# Mutating a nanobody against a Rap1a immunity protein

The target is a Rap1a immunity protein domain-containing protein from Aestuariivirga litoralis, possibly just one domain of it.

Target sequence: MSQSGVMTGADLLDICQPQTIDPVYRLKLSECTGYIIGVSDTFDCKNKALGFNWDSARFNNQQKLVATVIEWMHFHPNYLHYQASGLVASALAGTYPCPSSIAGQ

Starting nanobody, numbered sequentially along the chain: DVQLVESGGGLVQPGGSLRLSCAASESLSDNGFHAWYRQGPGEQRELVAVIGNTENTLYADSVKGRFTISRDNAKNMVYLLMSNLRPEDTAVYYCNRGMNTPWGQGTQVTVSS

The predicted pose of the binder on its target:
């Protein structure tokens, strides 16, 4: 699964929804949270790179942030073979768009 | 952690219908996403249907047109209405809503004459 050296979206989802009898259940949930929060810390509305940005000022609950990314990924199953970090960034950019400066230009 | 309990499964003939229920142990005030999954004999658990925060839905191709996911936030319930059931729909059905929600025991659906 994650032996390729690149974590895919599918790999991340598996970590985020581990089996309840898994002896490392809580460790996997912590890994899931850490991965998503780590990506969320990289860009904001003033610092976009690689074409991504998001409004980090809307982040007020880590569990909700993680759940939002998981939801986005459930609605994009055909993308799950891509690298997880890009999918997380896409989910964040789509869910927490920066305020539009277009209205003021 | 919110606990989810599946119910409504049973034995049904091909072409029949069932409605599965997913009951939450506490209020789900955020209207977050819910999903139904199933696991057939010797198979991996697969996604069946998703209902999102804005009531948007997605279905696996194998059930599209036959299954309908819905929710009733006042009752903390999510449903899967299954119509025109086929033998290949035989599985244990589970609901879940992301992380920090332990998988329940599921509800068995058996489609057989």
């Amino acid at each position: 699964m994650s032996q390729s050296g690149v974590m895919t979206g599918a790999d991340l989802l598996d970590i985020c929804q581990p089996q309840t009898i898994d002896p490392v259940y809580r460790l996997k949930l912590s890994e899931c949270t850490g991965y998503i929060i780590g990506v969320s810390d990289t860009f904001d509305c003033k610092n976009k790179a690689l074409g991504f940005n998001w409004d980090s000022a809307r982040f007020n609950n880590q569990q909700k942030l993680v759940a939002t990314v998981i939801e986005w990924m459930h609605f994009h199953p055909n993308y799950l073979h891509y690298q997880a970090s890009g999918l997380v960034a896409s989910a964040l950019a789509g869910t927490y768009p920066c305020p539009s400066s277009i209205a003021g230009q | 952690d919110v606990q989810l309990v599946e119910s409504g499964g049973g034995l049904v003939q091909p072409g029949g219908s069932l409605r599965l229920s997913c009951a939450a142990s506490e209020s789900l005030s955020d209207n977050g996403f819910h999903a139904w999954y199933r696991q057939g004999p010797g198979e991996q658990r697969e996604l069946v249907a998703v209902i999102g925060n804005t009531e948007n839905t997605l279905y696996a191709d194998s059930v599209k047109g036959r299954f309908t996911i819905s929710r009733d936030n006042a009752k903390n319930m999510v449903y899967l209405l299954m119509s025109n059931l086929r033998p290949e729909d035989t599985a244990v059905y589970y609901c879940n809503r992301g992380m920090n929600t332990p998988w329940g025991q599921g509800t068995q659906v058996t489609v057989s004459s």

Every structure and binding effect described here was computed rather than measured.

## CDR3 and CDR2 along the target helices

Where M99G and T101S were made, predicted affinity fell far below that of the parent, the best design so far. Binder Met99 had rested against target Leu29, Val66 and Ile70, while Thr101 only brushed target Tyr25. Glycine removed that hydrophobic side chain, but no reliable complex emerged to show which mutation mattered.

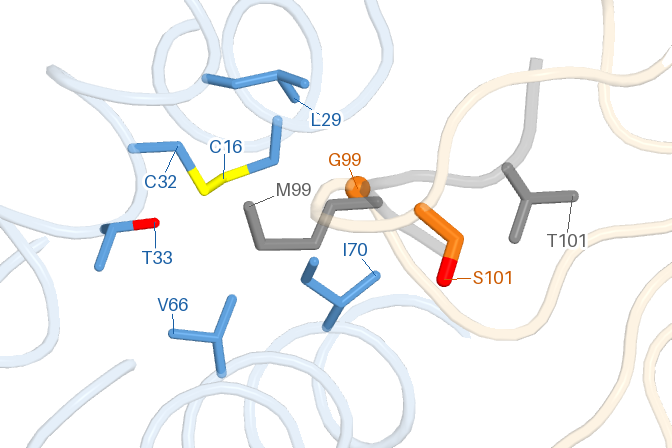
M99G and T101S near target Leu29, Val66 and Ile70, with old side chains gray, new ones orange and target residues blue. The close-ups each come from a single predicted structure, whose polar contacts are dashed; some don't hold up in repeat predictions, and the text doesn't count them.

G52N and T101S, when placed in the parent, shifted predicted binding very unfavorably. Binder Gly52 had grazed target Glu71 and Phe75. Neither mutation removed a substantial contact, and with the variant's placement uncertain, the loss went unexplained.

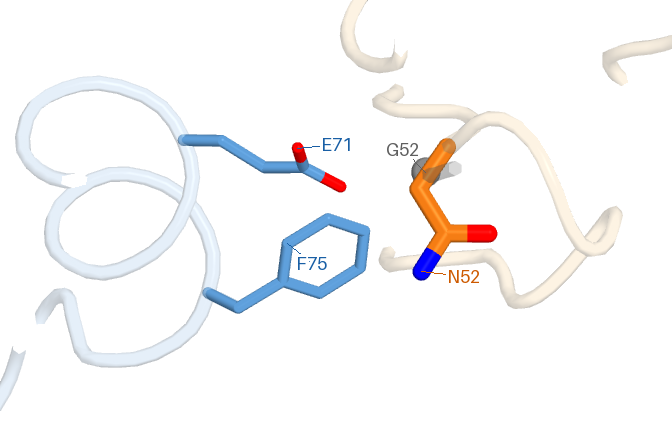
G52N overlaid on the parent's pose, beside target Glu71 and Phe75.

The next trial evaluated I51A, N53R and G98K, and predicted binding was far weaker. Binder Asn53 had made a backbone hydrogen bond to target Glu71, while Ile51 and Gly98 were marginal contacts. The variant had no dependable pose; losing bulk at 51 or adding long, charged side chains may have disturbed the loops.

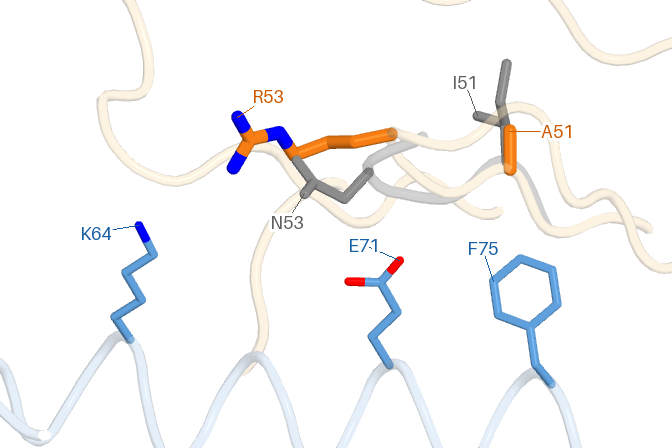
N53R and I51A overlaid on the parent's pose, near target Lys64, Glu71 and Phe75.

With V50Y and G98S, modelled affinity dropped steeply. Binder Val50 had nestled against target His74 and Phe75, and Gly98 lay just within reach of target Gln17 and Ile70. Tyrosine may have been too large for valine's space, though the new arrangement was unresolved.

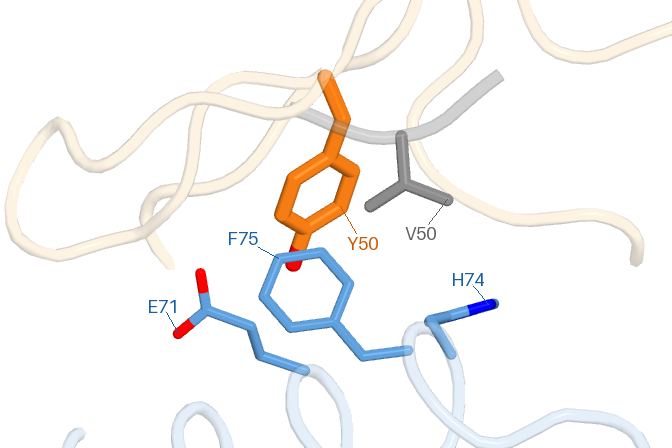
V50Y beside target Glu71, His74 and Phe75.

F33G and G98D moved predicted binding sharply down, leaving no trustworthy complex. The ring of binder Phe33, in CDR1, had covered target Ile70, Glu71 and His74. Glycine could not replace that surface, and aspartate may have added an unwelcome charge near target Ile70.

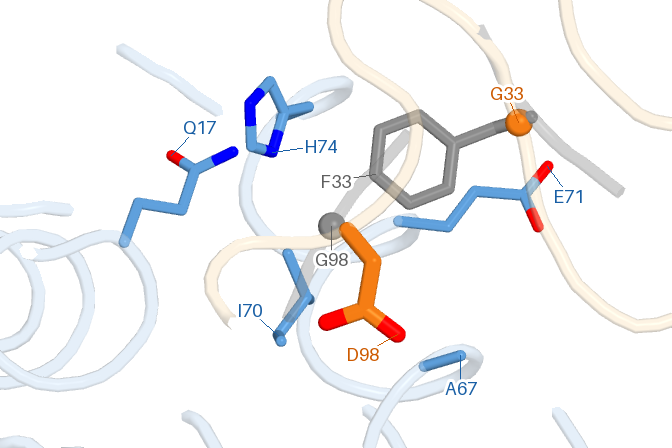
F33G and G98D overlaid on the parent's pose, near target Gln17, Ile70, Glu71 and His74.

V50Q and T57W gave a nanobody predicted to bind far more weakly, in no well-defined orientation. Polar glutamine perhaps suited the rings of target His74 and Phe75 less than valine had, although the bulky tryptophan, replacing a threonine that skimmed Phe75, could also have been responsible. The starting design remained the parent.

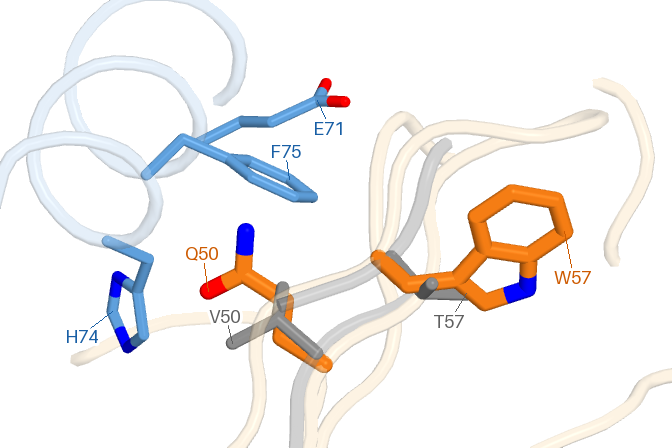
V50Q and T57W overlaid on the parent's pose, near target Glu71, His74 and Phe75.

## CDR1, CDR2 and the helix around target Glu71

Where G32Y, G52N and L58R were made, predicted affinity climbed greatly, and all three were carried forward. Binder Tyr32 lay against target Lys64 and Ala67, where glycine had made no steady contact. Asn52 hydrogen-bonded to target Glu71 and leaned on Phe75. Arg58 kept leucine's contacts with target Phe75 and Pro77 and added a hydrogen bond to the His74 backbone, as suits a long side chain with a polar tip.

Elsewhere, the backbone of binder Asn31 gained a hydrogen bond to target Lys64, while Asn53 lost its bond to target Glu71. No single mutation could be credited, and G52N had fared badly alongside T101S, so its context evidently mattered.

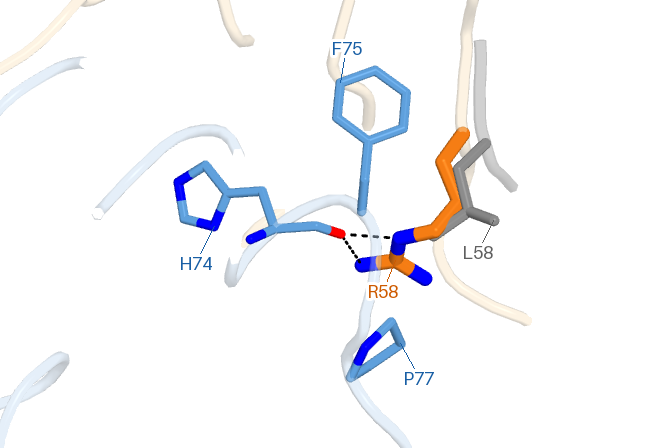
L58R beside target His74, Phe75 and Pro77.

## CDR3 beside target Gln63

G98A and N100D, placed in this new parent, made predicted binding much worse. Binder Asn100 had hydrogen-bonded to target Gln63. Aspartate has a similar shape but is charged and lacks the amide donor, while alanine may have crowded target Ile70. No firm pose was available to test either idea.

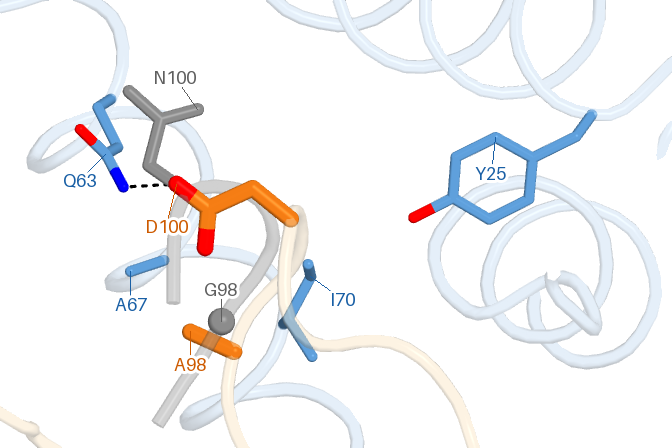
N100D and G98A near target Gln63, Ala67 and Ile70.

N100L and T101S yielded a design predicted to bind more strongly, and it became the parent. Binder Leu100 gave up the hydrogen bond but lay against both target Gln63 and Ala67, suggesting that nonpolar coverage was worth more here. Position 101 made no steady contact before or after, and binder Met99 lost a contact with target Cys32.

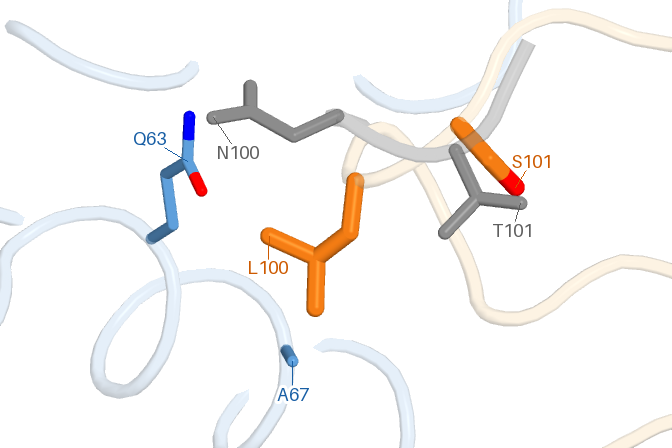
N100L and T101S with target Gln63 and Ala67.

## The binder's contacts from target Lys64 to Pro77

With Y32M and N52L, computed affinity plunged and no convincing pose remained. Methionine replaced the flat ring that had covered target Lys64 and Ala67, and leucine could not reproduce asparagine's hydrogen bond to target Glu71. Either loss might have been costly.

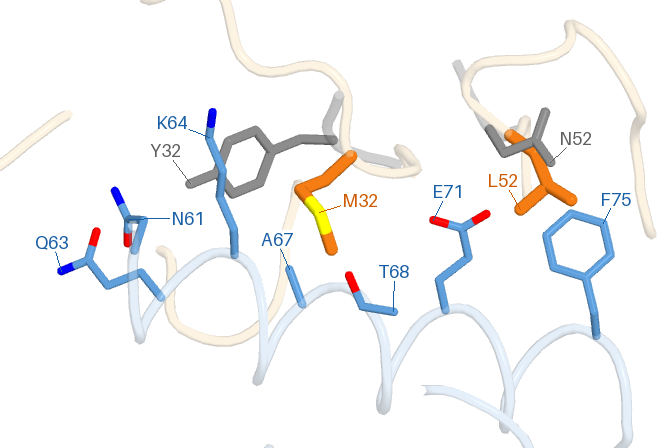
Y32M and N52L overlaid on the parent's pose, near target Lys64, Ala67, Glu71 and Phe75.

V50E, N56W and R58T shifted predicted binding strongly for the worse. All three original residues had touched target Phe75. The variant could not be placed reliably, but glutamate brought a negative charge near target Glu71, tryptophan added bulk, and threonine was probably too short to reach the backbone of target His74.

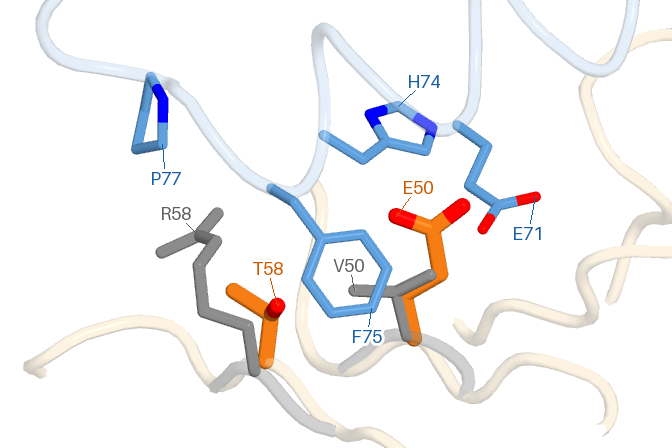
R58T and V50E overlaid on the parent's pose, near target Glu71, His74, Phe75 and Pro77.

## CDR3 between target Gln17 and Tyr25

T57I and M99G were evaluated next; the design was predicted to bind more strongly and became the parent. Binder Ile57, like threonine, only skimmed target Phe75. Gly99 surrendered methionine's contacts with target Leu29 and Val66 but made a backbone hydrogen bond to Gln17, and binder Ser101 gained one to target Tyr25.

Glycine may have let CDR3 settle differently, even as binder Phe33 lost touch with target Ala67 and binder Val50 with target His74. M99G had been part of a large predicted loss in the starting design, so any benefit probably depended on the accompanying mutations.

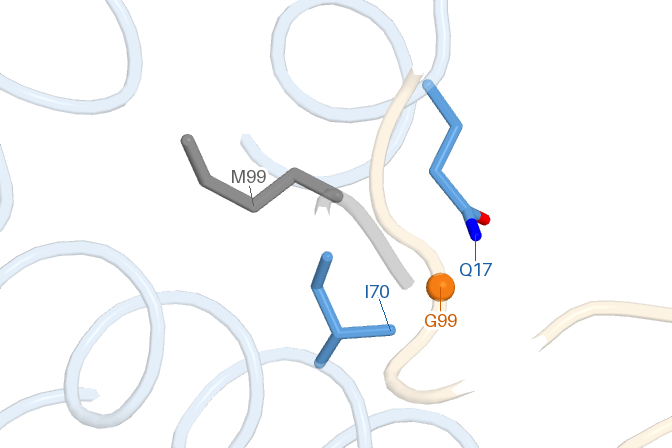
M99G near target Gln17 and Ile70, with the old binder overlaid on the new pose.

Where G98W and L100N were made, predicted affinity collapsed and the pose became uncertain. Binder Gly98 had sat at the edge of target Ala67 and Ile70, probably leaving little room for tryptophan. Asparagine also removed the leucine that had covered target Gln63, Val66 and Ala67.

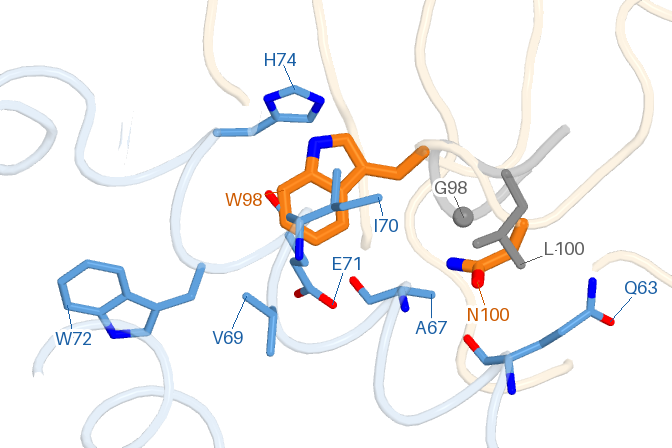
G98W and L100N overlaid on the parent's pose, near target Gln63, Ala67 and Ile70.

N56R, G98S and G99R pushed predicted binding far below the parent's. Binder Arg56 kept the contact with target Phe75, and Ser98 grazed target Ala67. Arg99 reached target Cys16, Leu29 and Val66 and hydrogen-bonded to Thr33, but the bonds from binder Gly99 to target Gln17, Ser101 to target Tyr25 and Gln39 to target Gln19 disappeared. Those losses, or a charge in a largely nonpolar pocket, may have outweighed the new contacts.

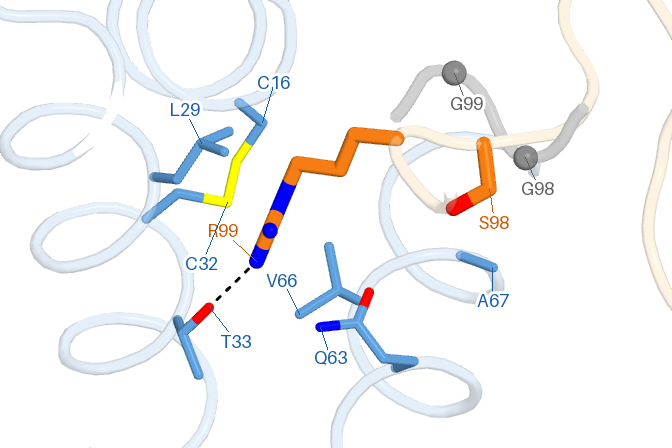
G99R and G98S near target Cys16, Leu29, Thr33, Val66 and Ala67, with the old binder overlaid on the new pose.

## Binder Phe33 and the flanking loops

The variant carrying F33H and I57L was predicted to bind far more weakly, with no settled pose. Histidine is smaller and more polar than phenylalanine and may have covered target Ile70, Glu71 and His74 less well. Binder Ile57 had been peripheral, though its replacement could have contributed.

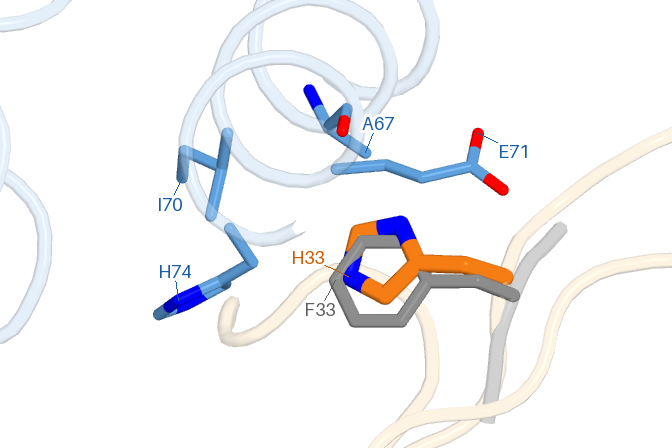
F33H beside target Ala67, Ile70, Glu71 and His74.

With F33V and L100N, predicted affinity slipped, and the nanobody adopted a different pose. Binder Val33 touched target Gln17, while Asn100 hydrogen-bonded to target Asp11 and Asp14. Both positions had left their former helix, suggesting that the larger hydrophobic side chains had helped anchor the binder there.

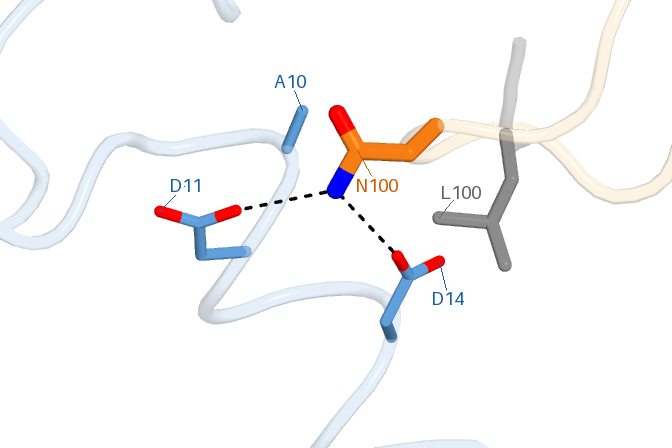
L100N near target Ala10, Asp11 and Asp14, with the old binder overlaid on the new pose.

Y32V, R58Y and L100N were highly unfavorable for predicted binding and gave no credible complex. They removed the ring against target Lys64 and Ala67, the arginine bonded to target His74, and the leucine beside target Val66. Their individual costs could not be separated.

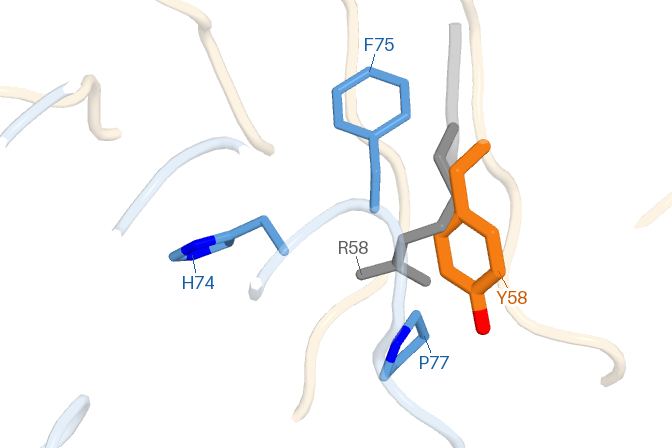
R58Y beside target His74, Phe75 and Pro77.

## CDR3 around target Tyr25 and Leu29

G98S and S101Q produced a design expected to bind more weakly than the parent. Binder Ser98 made closer contact with target Ala67, but Gln101 only brushed target Tyr25, losing serine's hydrogen bond. The short hydroxyl side chain may have fitted that spacing better.

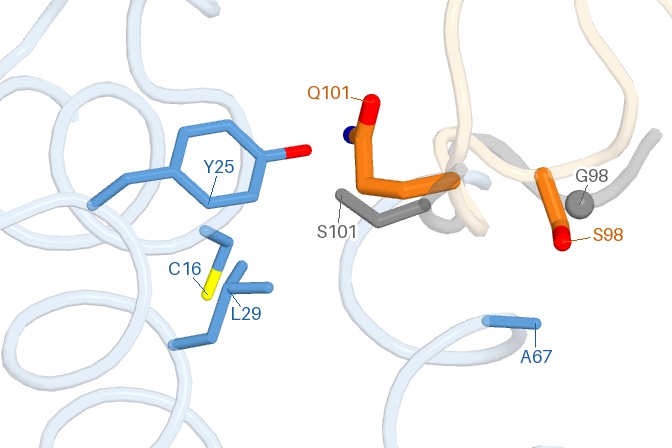
S101Q and G98S near target Tyr25, Leu29 and Ala67.

Where G99Q and L100Y were made, predicted affinity declined. Binder Gln99 contacted target Leu29 and Val66, and both new residues hydrogen-bonded to target Thr33. However, Tyr100 lost leucine's contacts with target Val66 and Ala67, the backbone bond to target Gln17 vanished, and binder Trp103 replaced Ser101 as the partner of target Tyr25. The new polar contacts apparently did not compensate.

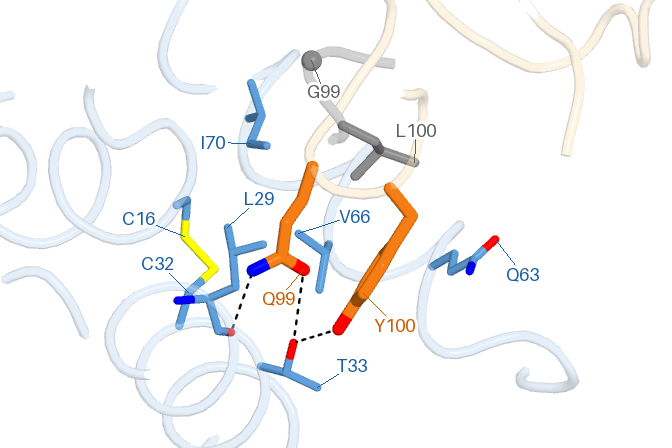
L100Y and G99Q near target Leu29, Thr33, Gln63 and Val66.

## The whole interface

The best design carried G32Y, G52N, T57I, L58R, M99G, N100L and T101S. It had a confidently modelled interface and was predicted to bind far better than the start.

Final sequence: DVQLVESGGGLVQPGGSLRLSCAASESLSDNYFHAWYRQGPGEQRELVAVINNTENIRYADSVKGRFTISRDNAKNMVYLLMSNLRPEDTAVYYCNRGGLSPWGQGTQVTVSS

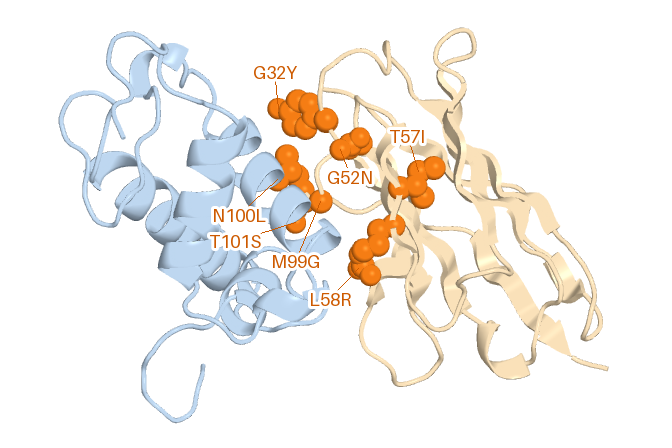
The final complex, with the target pale blue, the binder pale orange and side chains that differ from the start as orange spheres.

The predictions favored broad coverage of the target helix from Gln63 to Phe75. On the binder, that meant aromatic Tyr32 against target Lys64 and Ala67, Phe33 over target Ile70, Glu71 and His74, and aliphatic Leu100 beside target Gln63, Val66 and Ala67. Around target Phe75, they favored a compact Val50, a hydrogen-bond donor at 52 for target Glu71, and a long Arg58 reaching the target's His74 backbone.

In this setting, small CDR3 residues were preferred, with Gly99 bonding to target Gln17 and Ser101 to target Tyr25. The binder's unmutated framework also contributed, through Tyr37, Gln39, Gln44, Arg45 and Trp103 along target Gln17 to Thr20, and Tyr37 and Leu47 at target His74.

Although mutations were always tested in combination, the predictions argued against replacing binder Gly98, shrinking Phe33, putting bulky or polar residues at 50, or trading Leu100 for a polar side chain. They also disfavored long polar residues at 99, whose added contacts came with the loss of existing hydrogen bonds.